Interviewer: The target is a phospholipase/carboxylesterase/thioesterase domain-containing protein from Acidobacteriota, and the starting design is a 93-residue minibinder.

Target: MQRGKTNAPHSVSAISLRQMAGPETSQSIEKTINADIKLYYDLHAAEQPSAPLLIALHGYGANKKQMMREALQMAPEGFAVVSLQGFHQHLKEPKEPGGPLRFGFGWLSNFHPEDSVRVHHQALLDLIQILSDDKTIDPKRVFLLGFSQTCALNYRFAFTHPGILRGVIGICGGLPGDWETSESYKPTNAAVFHLAGEKDEFYPPARVSDYEARLKLRSQNVQFKSYDAAHEIIPAMRDDVRAWLKKG

Starting design: MSKEERLKELVRVLLEEEELSREEIKEDALEAAKIVFDTESDDFEILMFEEIPDDDQTNIIARLRYKGKLYRIVFHYDNKGEVTYKLTELPES

In silico complex, binder last:
């Protein structure tokens, strides 16, 4: 797509650069190094060992404490609950002019998004392994929940790592952008529950109307439900997720 | 150039140009607002502008005041370069 590739040196600025500099004398090259970072999660352990697990990932601009409060309202009795903190910290606009700066956390950026995906997937694998090894959870009963930004990321994980999850829940979010074209997505036995808001400004009905059919391309157990809600988690959603988890 | 094509280019520049000044961002946001409201008026006050990436698209949230009322526009820029938006009038308080 020629016009969609907007990084082209087609601007007047690109022409000026060629006139002023010889080949490669004015260019720099992007390079990388590896780094180790800690990722943080909150754990609400179940009373019994080897419990079913709900891993809940917050949306853009939120944090693990906020999502833990939501997840505890959705988890059935006897579940362990984990809320993982997004690894992209950012400042948020104050709620009021002159108000205090606020922090939020996210999972993706437009700068090398494949790295964000890699960190997300590895974090989930490591988390499940750690909690399975110490007998906190039953690795055969792991459920993954995402809201907004983490919805599609969690689907990427679920469908590129079949056999890891018992189920995946997406609230007010999307499908992976390469869902139909990538060969990396595989059929899964994981159950899928997708929840959408009819008044959602980010994922309006026109955008989400084909999601159930698209998810059914790779899962035989898909439930899709729309709610009278905006971009939010409402009590009816929490109740339905809890009931769905009790069956799975 | 049609209003739809103008909006696509404005949103593309806002998302993909890394060297925009704050004034250039405000100018582009104002022009995008004019297209959304179908007006040549520049009686807008841009209160907030935030880019939120997602897997299949990037959303831009703009909060603004126009003719004494508060609004939120959510622009959706997908991986094919298409732009849609949702305009919502907000409570005054």
């Amino acid at each position: 797509m020629q016009r969609g590739k907007t990084n082209a040196p087609h601007s007047v600025s690109a022409i000026s650069l060629r006139q002023m500099a010889g080949p490669e004398t004015s260019q720099s090259i992007e390079k990388t190094i590896n780094a180790d970072i800690k990722l943080y999660y909150d754990l609400h352990a179940a009373e019994q060992p080897s419990a079913p697990l709900l891993i809940a990932l917050h949306g853009y601009g939120a944090n693990k404490k906020q999502m833990m409060r939501e997840a505890l309202q959705m988890a059935p009795e006897g579940f362990a609950v984990v809320s993982l903190q997004g690894f992209h910290q950012h400042l948020k606009e104050p709620k009021e002019p002159g108000g205090p700066l606020r922090f939020g956390f996210g999972w993706l950026s437009n700068f090398h998004p494949e790295d964000s995906v890699r960190v997300h997937h590895q974090a989930l694998l490591d988390l499940i392994q750690i909690l399975s090894d110490d007998k906190t959870i039953d690795p055969k009963r792991v459920f993954l929940l995402g809201f907004s930004q983490t919805c599609a990321l969690n689907y990427r994980f679920a469908f590129t790592h079949p056999g890891i999850l018992r189920g995946v829940i997406g609230i007010c979010g999307g499908l992976p952008g390469d869902w139909e074209t990538s060969e990396s997505y595989k059929p899964t036995n994981a159950a899928v529950f997708h929840l959408a808001g009819e008044k959602d400004e980010f994922y309006p009905p026109a955008r989400v109307s084909d999601y159930e059919a698209r998810l059914k391309l790779r899962s035989q157990n898909v439930q899709f439900k729309s709610y009278d809600a905006a971009h939010e988690i409402i009590p009816a959603m929490r109740d339905d997720v809890r009931a769905w988890l009790k069956k799975g | 150039m049609s209003k739809e094509e103008r909006l696509k280019e404005l949103v593309r520049v806002l998302l993909e140009e890394e060297e925009l000044s704050r004034e250039e961002i405000k100018e582009d946001a104002l022009e995008a607002a004019k297209i959304v409201f179908d007006t040549e008026s520049d009686d807008f006050e841009i209160l907030m502008f935030e880019e939120i990436p997602d897997d299949d698209q990037t959303n831009i949230i703009a909060r603004l005041r126009y003719k004494g009322k508060l609004y939120r526009i959510v622009f959706h820029y997908d991986n094919k370069g298409e732009v849609t938006y949702k305009l919502t009038e907000l409570p005054e308080s």

How does the binder sit?

Designer: Every structure and outcome here is a computed prediction, with no laboratory measurement behind it. The binder lays its sheet over a target loop, with N59, I61, V74 and H76 against the target's F202, and R72 salt-bridged to the target's E201. An acidic binder loop, D54 to D56, reaches the target's R156, Y203 and R207.

Interviewer: What does R12→K do in the binder's first helix?

Designer: Computed binding is essentially unchanged, so the start remains the incumbent, the design each new mutant is built on and compared with. Both side chains are positive, and neither keeps a contact with the target.

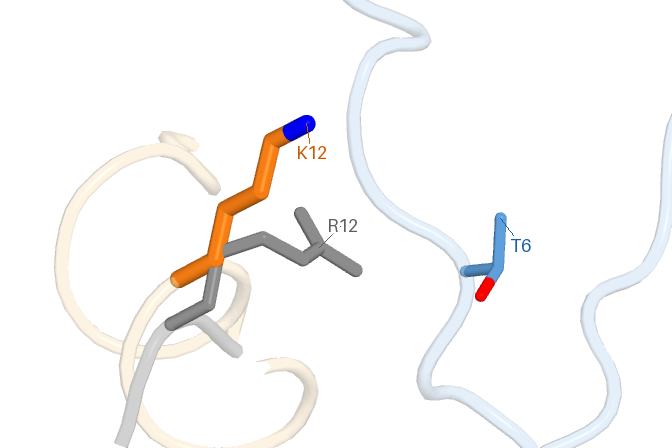
R12→K near the target's T6, with the old side chain gray, the new one orange and target residues blue. The close-ups each come from a single predicted structure, whose polar contacts are dashed; the text goes by what most predictions agree on, which may be fewer bonds.

Interviewer: And D54→Y, in the acidic loop?

Designer: This mutant is predicted to bind far better and becomes the incumbent. Aspartate hydrogen-bonds to the target's Y203, whereas tyrosine rests against that residue, S148 and Q149. The binder shifts, losing hydrogen bonds to the target's Y60 and R207. A larger, uncharged side chain probably fills this spot better, and it costs less to remove from water than a carboxylate.

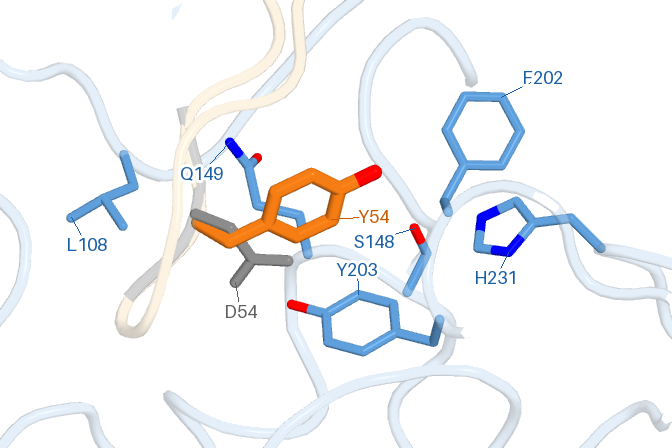
D54→Y among the target's S148, Q149, F202 and Y203.

Interviewer: How about L10→D, in the first helix?

Designer: It ranks lower and is dropped. Neither residue holds on to the target, so direct contacts don't explain it. A charge in place of leucine may unsettle the binder's own packing, which would fit the altered pose.

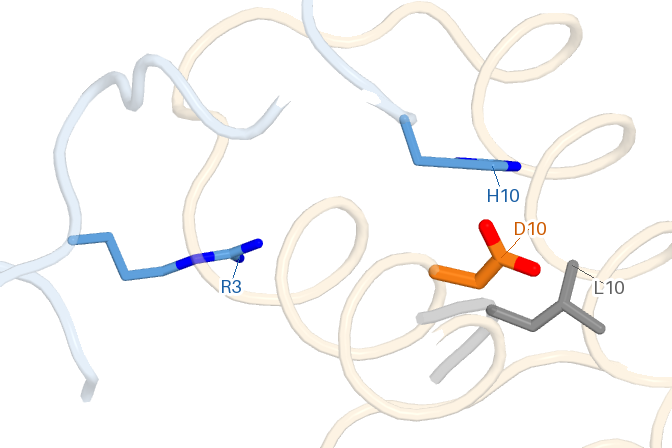
L10→D with the target's R3 and H10.

Interviewer: What comes of D28→I + Y54→M + D55→P?

Designer: By the score it is level with the incumbent, which stays. In the second helix, isoleucine loses faint contacts with the target's M1 and R3. Methionine keeps only the target's Q149 among tyrosine's partners. Proline gives up the salt bridge to the target's R156 but nestles against L108, A152 and L153, with a backbone hydrogen bond to G177. Nonpolar gains may offset the losses.

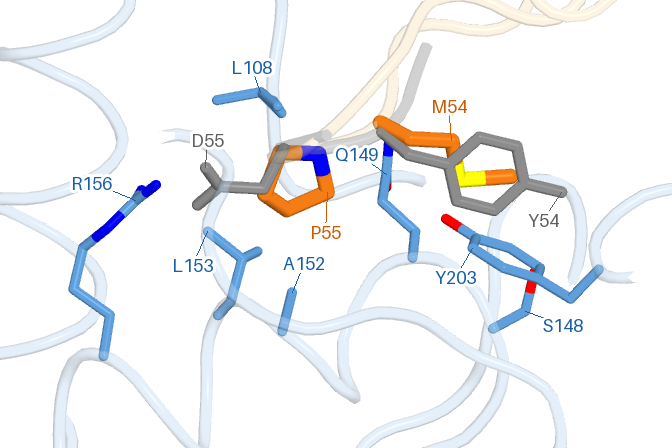
D55→P and Y54→M with the target's L108, Q149, A152, L153 and R156.

Interviewer: And L15→A, in the first helix?

Designer: Computed binding goes up, making this the incumbent. Leucine has no lasting target contact, and alanine only grazes the target's N110. The pose adjusts, and the binder's Y54 gains a hydrogen bond to the target's S148, so the benefit may be indirect.

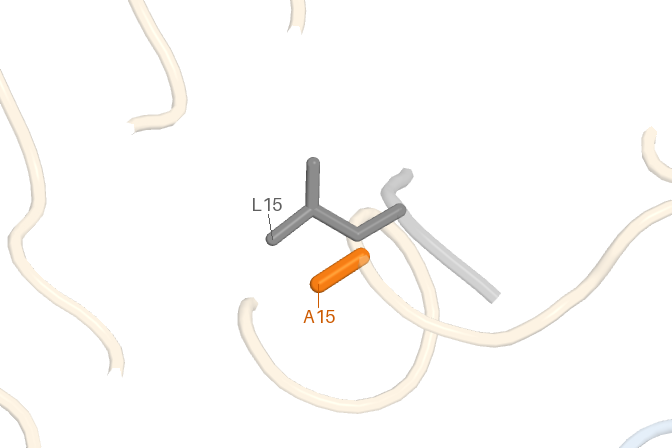
L15→A, with no target residue close enough to be drawn.

Interviewer: What about P53→N, in the first strand?

Designer: No real change in affinity is expected, and proline stays. Asparagine preserves the contacts with the target's S109 and Q149 and adds a hydrogen bond to the backbone of N110. Meanwhile the binder's Y54 loses its bond to the target's S148, perhaps an even trade.

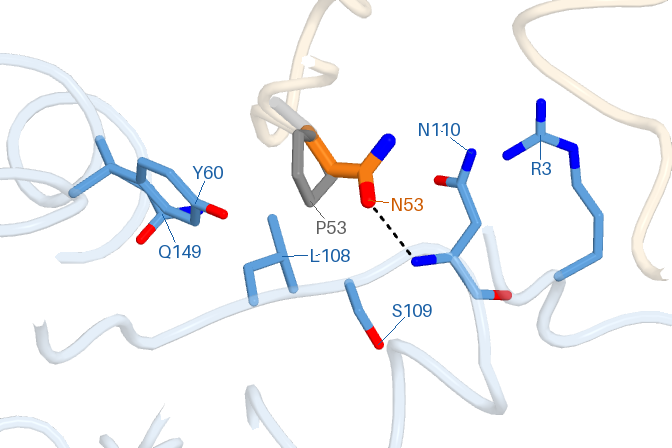
P53→N beside the target's S109, N110 and Q149.

Interviewer: How does Y54→F fare?

Designer: It ranks about the same, so tyrosine is kept. Phenylalanine cannot hydrogen-bond to the target's S148, yet it lies against Q149, F202 and Y203. That suggests nonpolar bulk matters more than the hydroxyl, consistent with the tolerated methionine mutant.

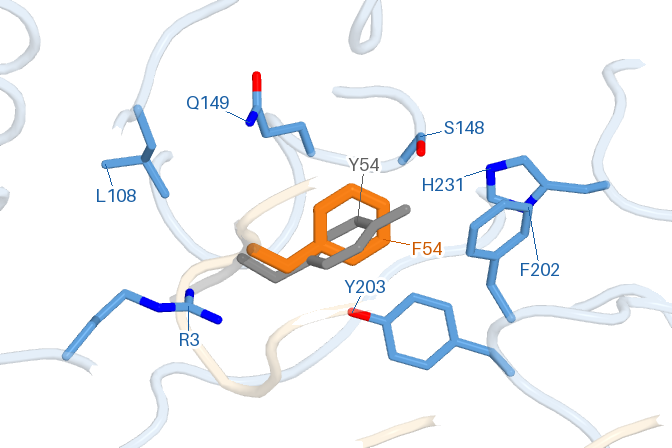
Y54→F among the target's S148, Q149, F202 and Y203.

Interviewer: And T88→R, in the fourth strand?

Designer: Predicted binding holds steady, and the replacement isn't adopted. Threonine's hydrogen bond to the target's E201 becomes a salt bridge. The binder's R72 already pairs with that glutamate, so another positive partner may add little.

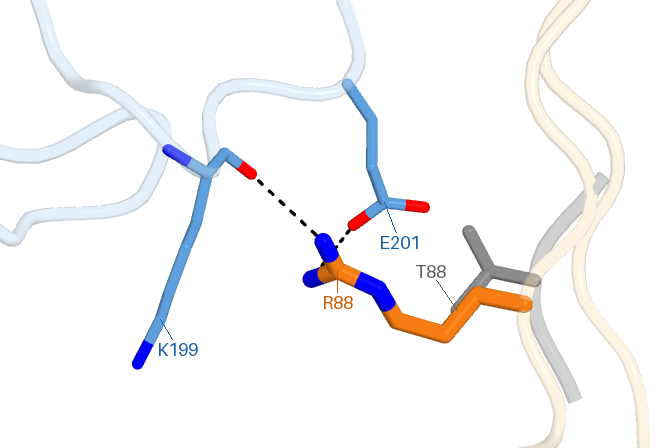
T88→R with the target's K199 and E201.

Interviewer: What happens with E9→R + E50→D + Q57→F?

Designer: Computed binding goes down sharply, and the incumbent stands. Arginine brushes the target's L17, and aspartate hydrogen-bonds to its Y60. In the second strand, phenylalanine meets the target's F202 and Y203 but cannot make glutamine's hydrogen bond to the F202 backbone. The binder's H76 also lets go of the target's E201 and F202. I suspect those losses, although the three replacements aren't separated.

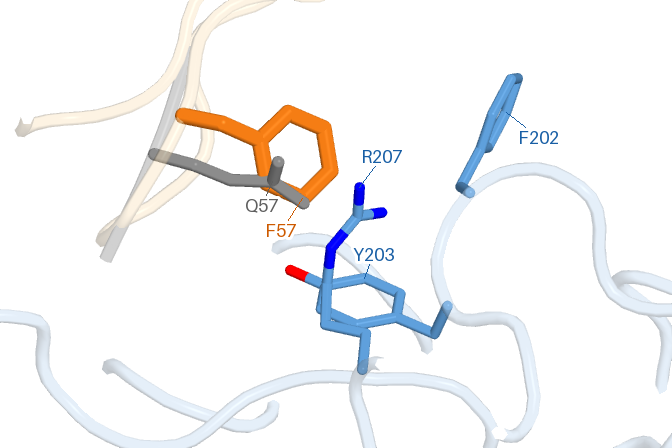
Q57→F beside the target's F202, Y203 and R207.

Interviewer: And E51→R, in the first strand?

Designer: The score treats it as a tie, leaving the incumbent in place. Glutamate's hydrogen bond to the target's N110 disappears, and arginine merely skims the target's Y60. That bond appears dispensable.

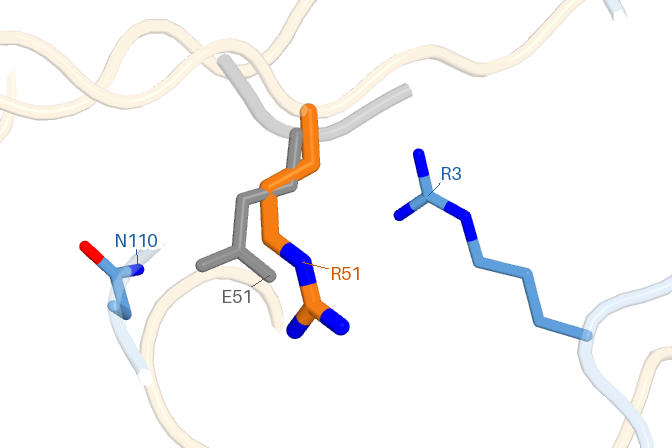
E51→R with the target's R3 and N110.

Interviewer: What does D56→Q + Q57→E + V74→K give?

Designer: It is predicted to bind far worse and is discarded. In the incumbent, D56 and Q57 hydrogen-bond to the target's Y203 and F202 backbone, while V74 sits against its E201 and F202. The mutant cannot be placed reliably, so there are no new contacts to read. Disturbing three partners of one target loop is a plausible cause.

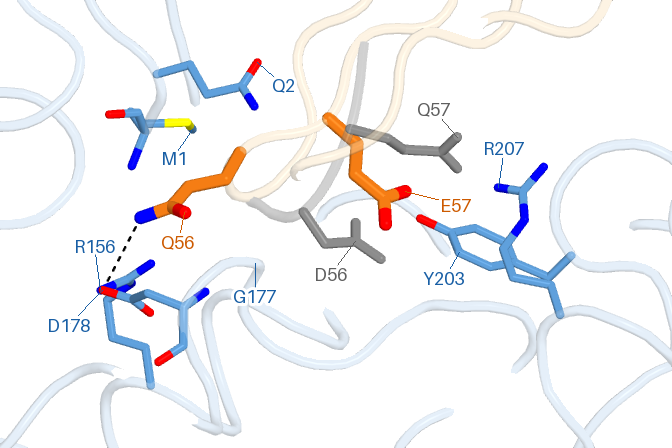
D56→Q and Q57→E with the target's R156, D178, Y203 and R207.

Interviewer: How about M48→G + E51→R + K86→V?

Designer: This one is superior by the score, and all three replacements carry forward. Glycine drops methionine's contact with the target's E93, and arginine makes only glancing contacts. In the fourth strand, valine keeps lysine's contact with the target's E201 and adds P204, a suitable nonpolar neighbour. Since E51→R alone is neutral, the gain probably involves one or both of the others.

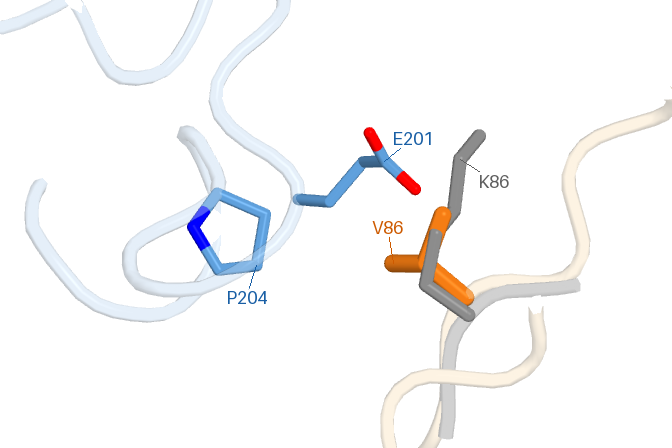
K86→V beside the target's E201 and P204.

Interviewer: And R12→W + L20→Q + I52→Y?

Designer: Together they are expected to reduce affinity, so none is kept. Tryptophan exchanges arginine's faint contact with the target's K5 for packing against A8 and P9, while binder position 20 stays out of contact. Tyrosine retains isoleucine's partner, the target's Y60, and also reaches F202 as the binder moves. These added contacts don't explain the decline.

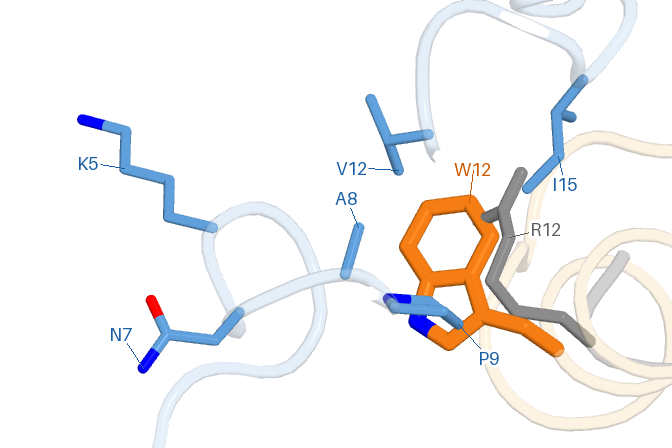
R12→W near the target's K5, A8 and P9.

Interviewer: What about E17→S + Y54→I + D56→R?

Designer: The mutant ranks lower and is set aside. Serine loses a slight contact with the target's K5. Isoleucine makes only weak contacts, where tyrosine sits against the target's S148, Q149 and Y203. Arginine abandons the target's Y203 for a salt bridge with D178, close to the like-charged R156. The binder shifts, and its Q57 loses the bond to the target's F202 backbone. The new bridge apparently doesn't repay these losses.

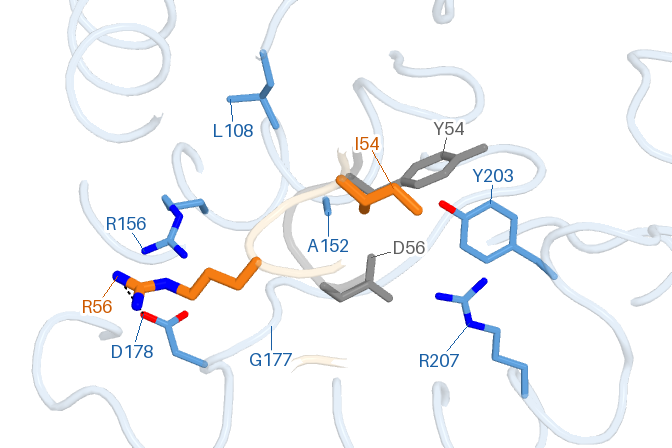
D56→R and Y54→I, with the old binder laid onto the new pose, near the target's R156, D178 and Y203.

Interviewer: And T58→Y, in the second strand?

Designer: It is far inferior by the score, so threonine stays. Tyrosine presses against the target's N110, which threonine hardly reaches. The pose changes, and the binder's D56 and Q57 lose their hydrogen bonds to the target's Y203 and F202. The bulky ring seems to lever the binder out of position.

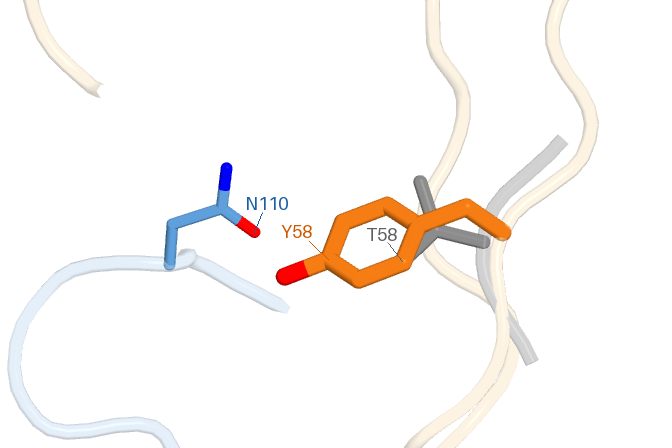
T58→Y beside the target's N110.

Interviewer: What does E17→A do, in the loop after the first helix?

Designer: Computed binding hardly moves, and the incumbent remains. Alanine loses only a marginal contact with the target's K5, which probably contributes little.

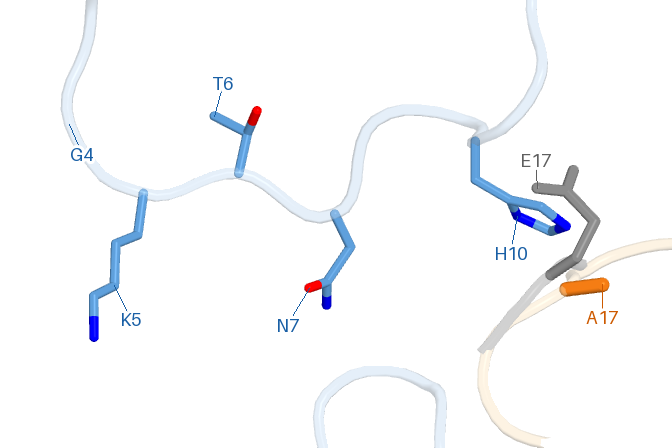
E17→A near the target's K5, T6 and N7.

Interviewer: Which design is best overall?

Designer: The one carrying L15→A + M48→G + E51→R + D54→Y + K86→V. It is predicted to bind far better than the start, with a confidently modelled interface.

Final design: MSKEERLKELVRVLAEEEELSREEIKEDALEAAKIVFDTESDDFEILGFERIPYDDQTNIIARLRYKGKLYRIVFHYDNKGEVTYVLTELPES

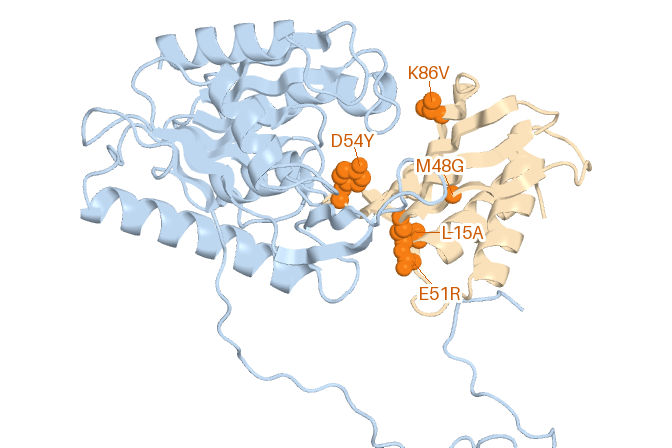
The final complex, with the target pale blue, the binder pale orange and side chains that differ from the start as orange spheres.

Interviewer: What does this target want from a binder?

Designer: The predictions favor a large, uncharged side chain at binder position 54, with tyrosine or phenylalanine against the target's Q149 and Y203. Beside it, the binder's D55 pairs with the target's R156, though one mutant tolerates proline there. They also favor keeping the binder's D56 and Q57 hydrogen-bonded to the target's Y203 and F202 backbone. Every mutant that replaces either ranks lower, albeit alongside other changes.

On the sheet, the favored design surrounds the target's F202 with N59, I61, V74 and H76, meets its E201 with a positive R72 and a polar T88, and sets a nonpolar V86 against its P204. In the binder's first helix, alanine is preferred to leucine at 15.

The predictions argue against aspartate at binder position 10 or 54, a bulky ring at 58, and new contacts that come at the expense of the hold on the target's E201 to Y203 loop.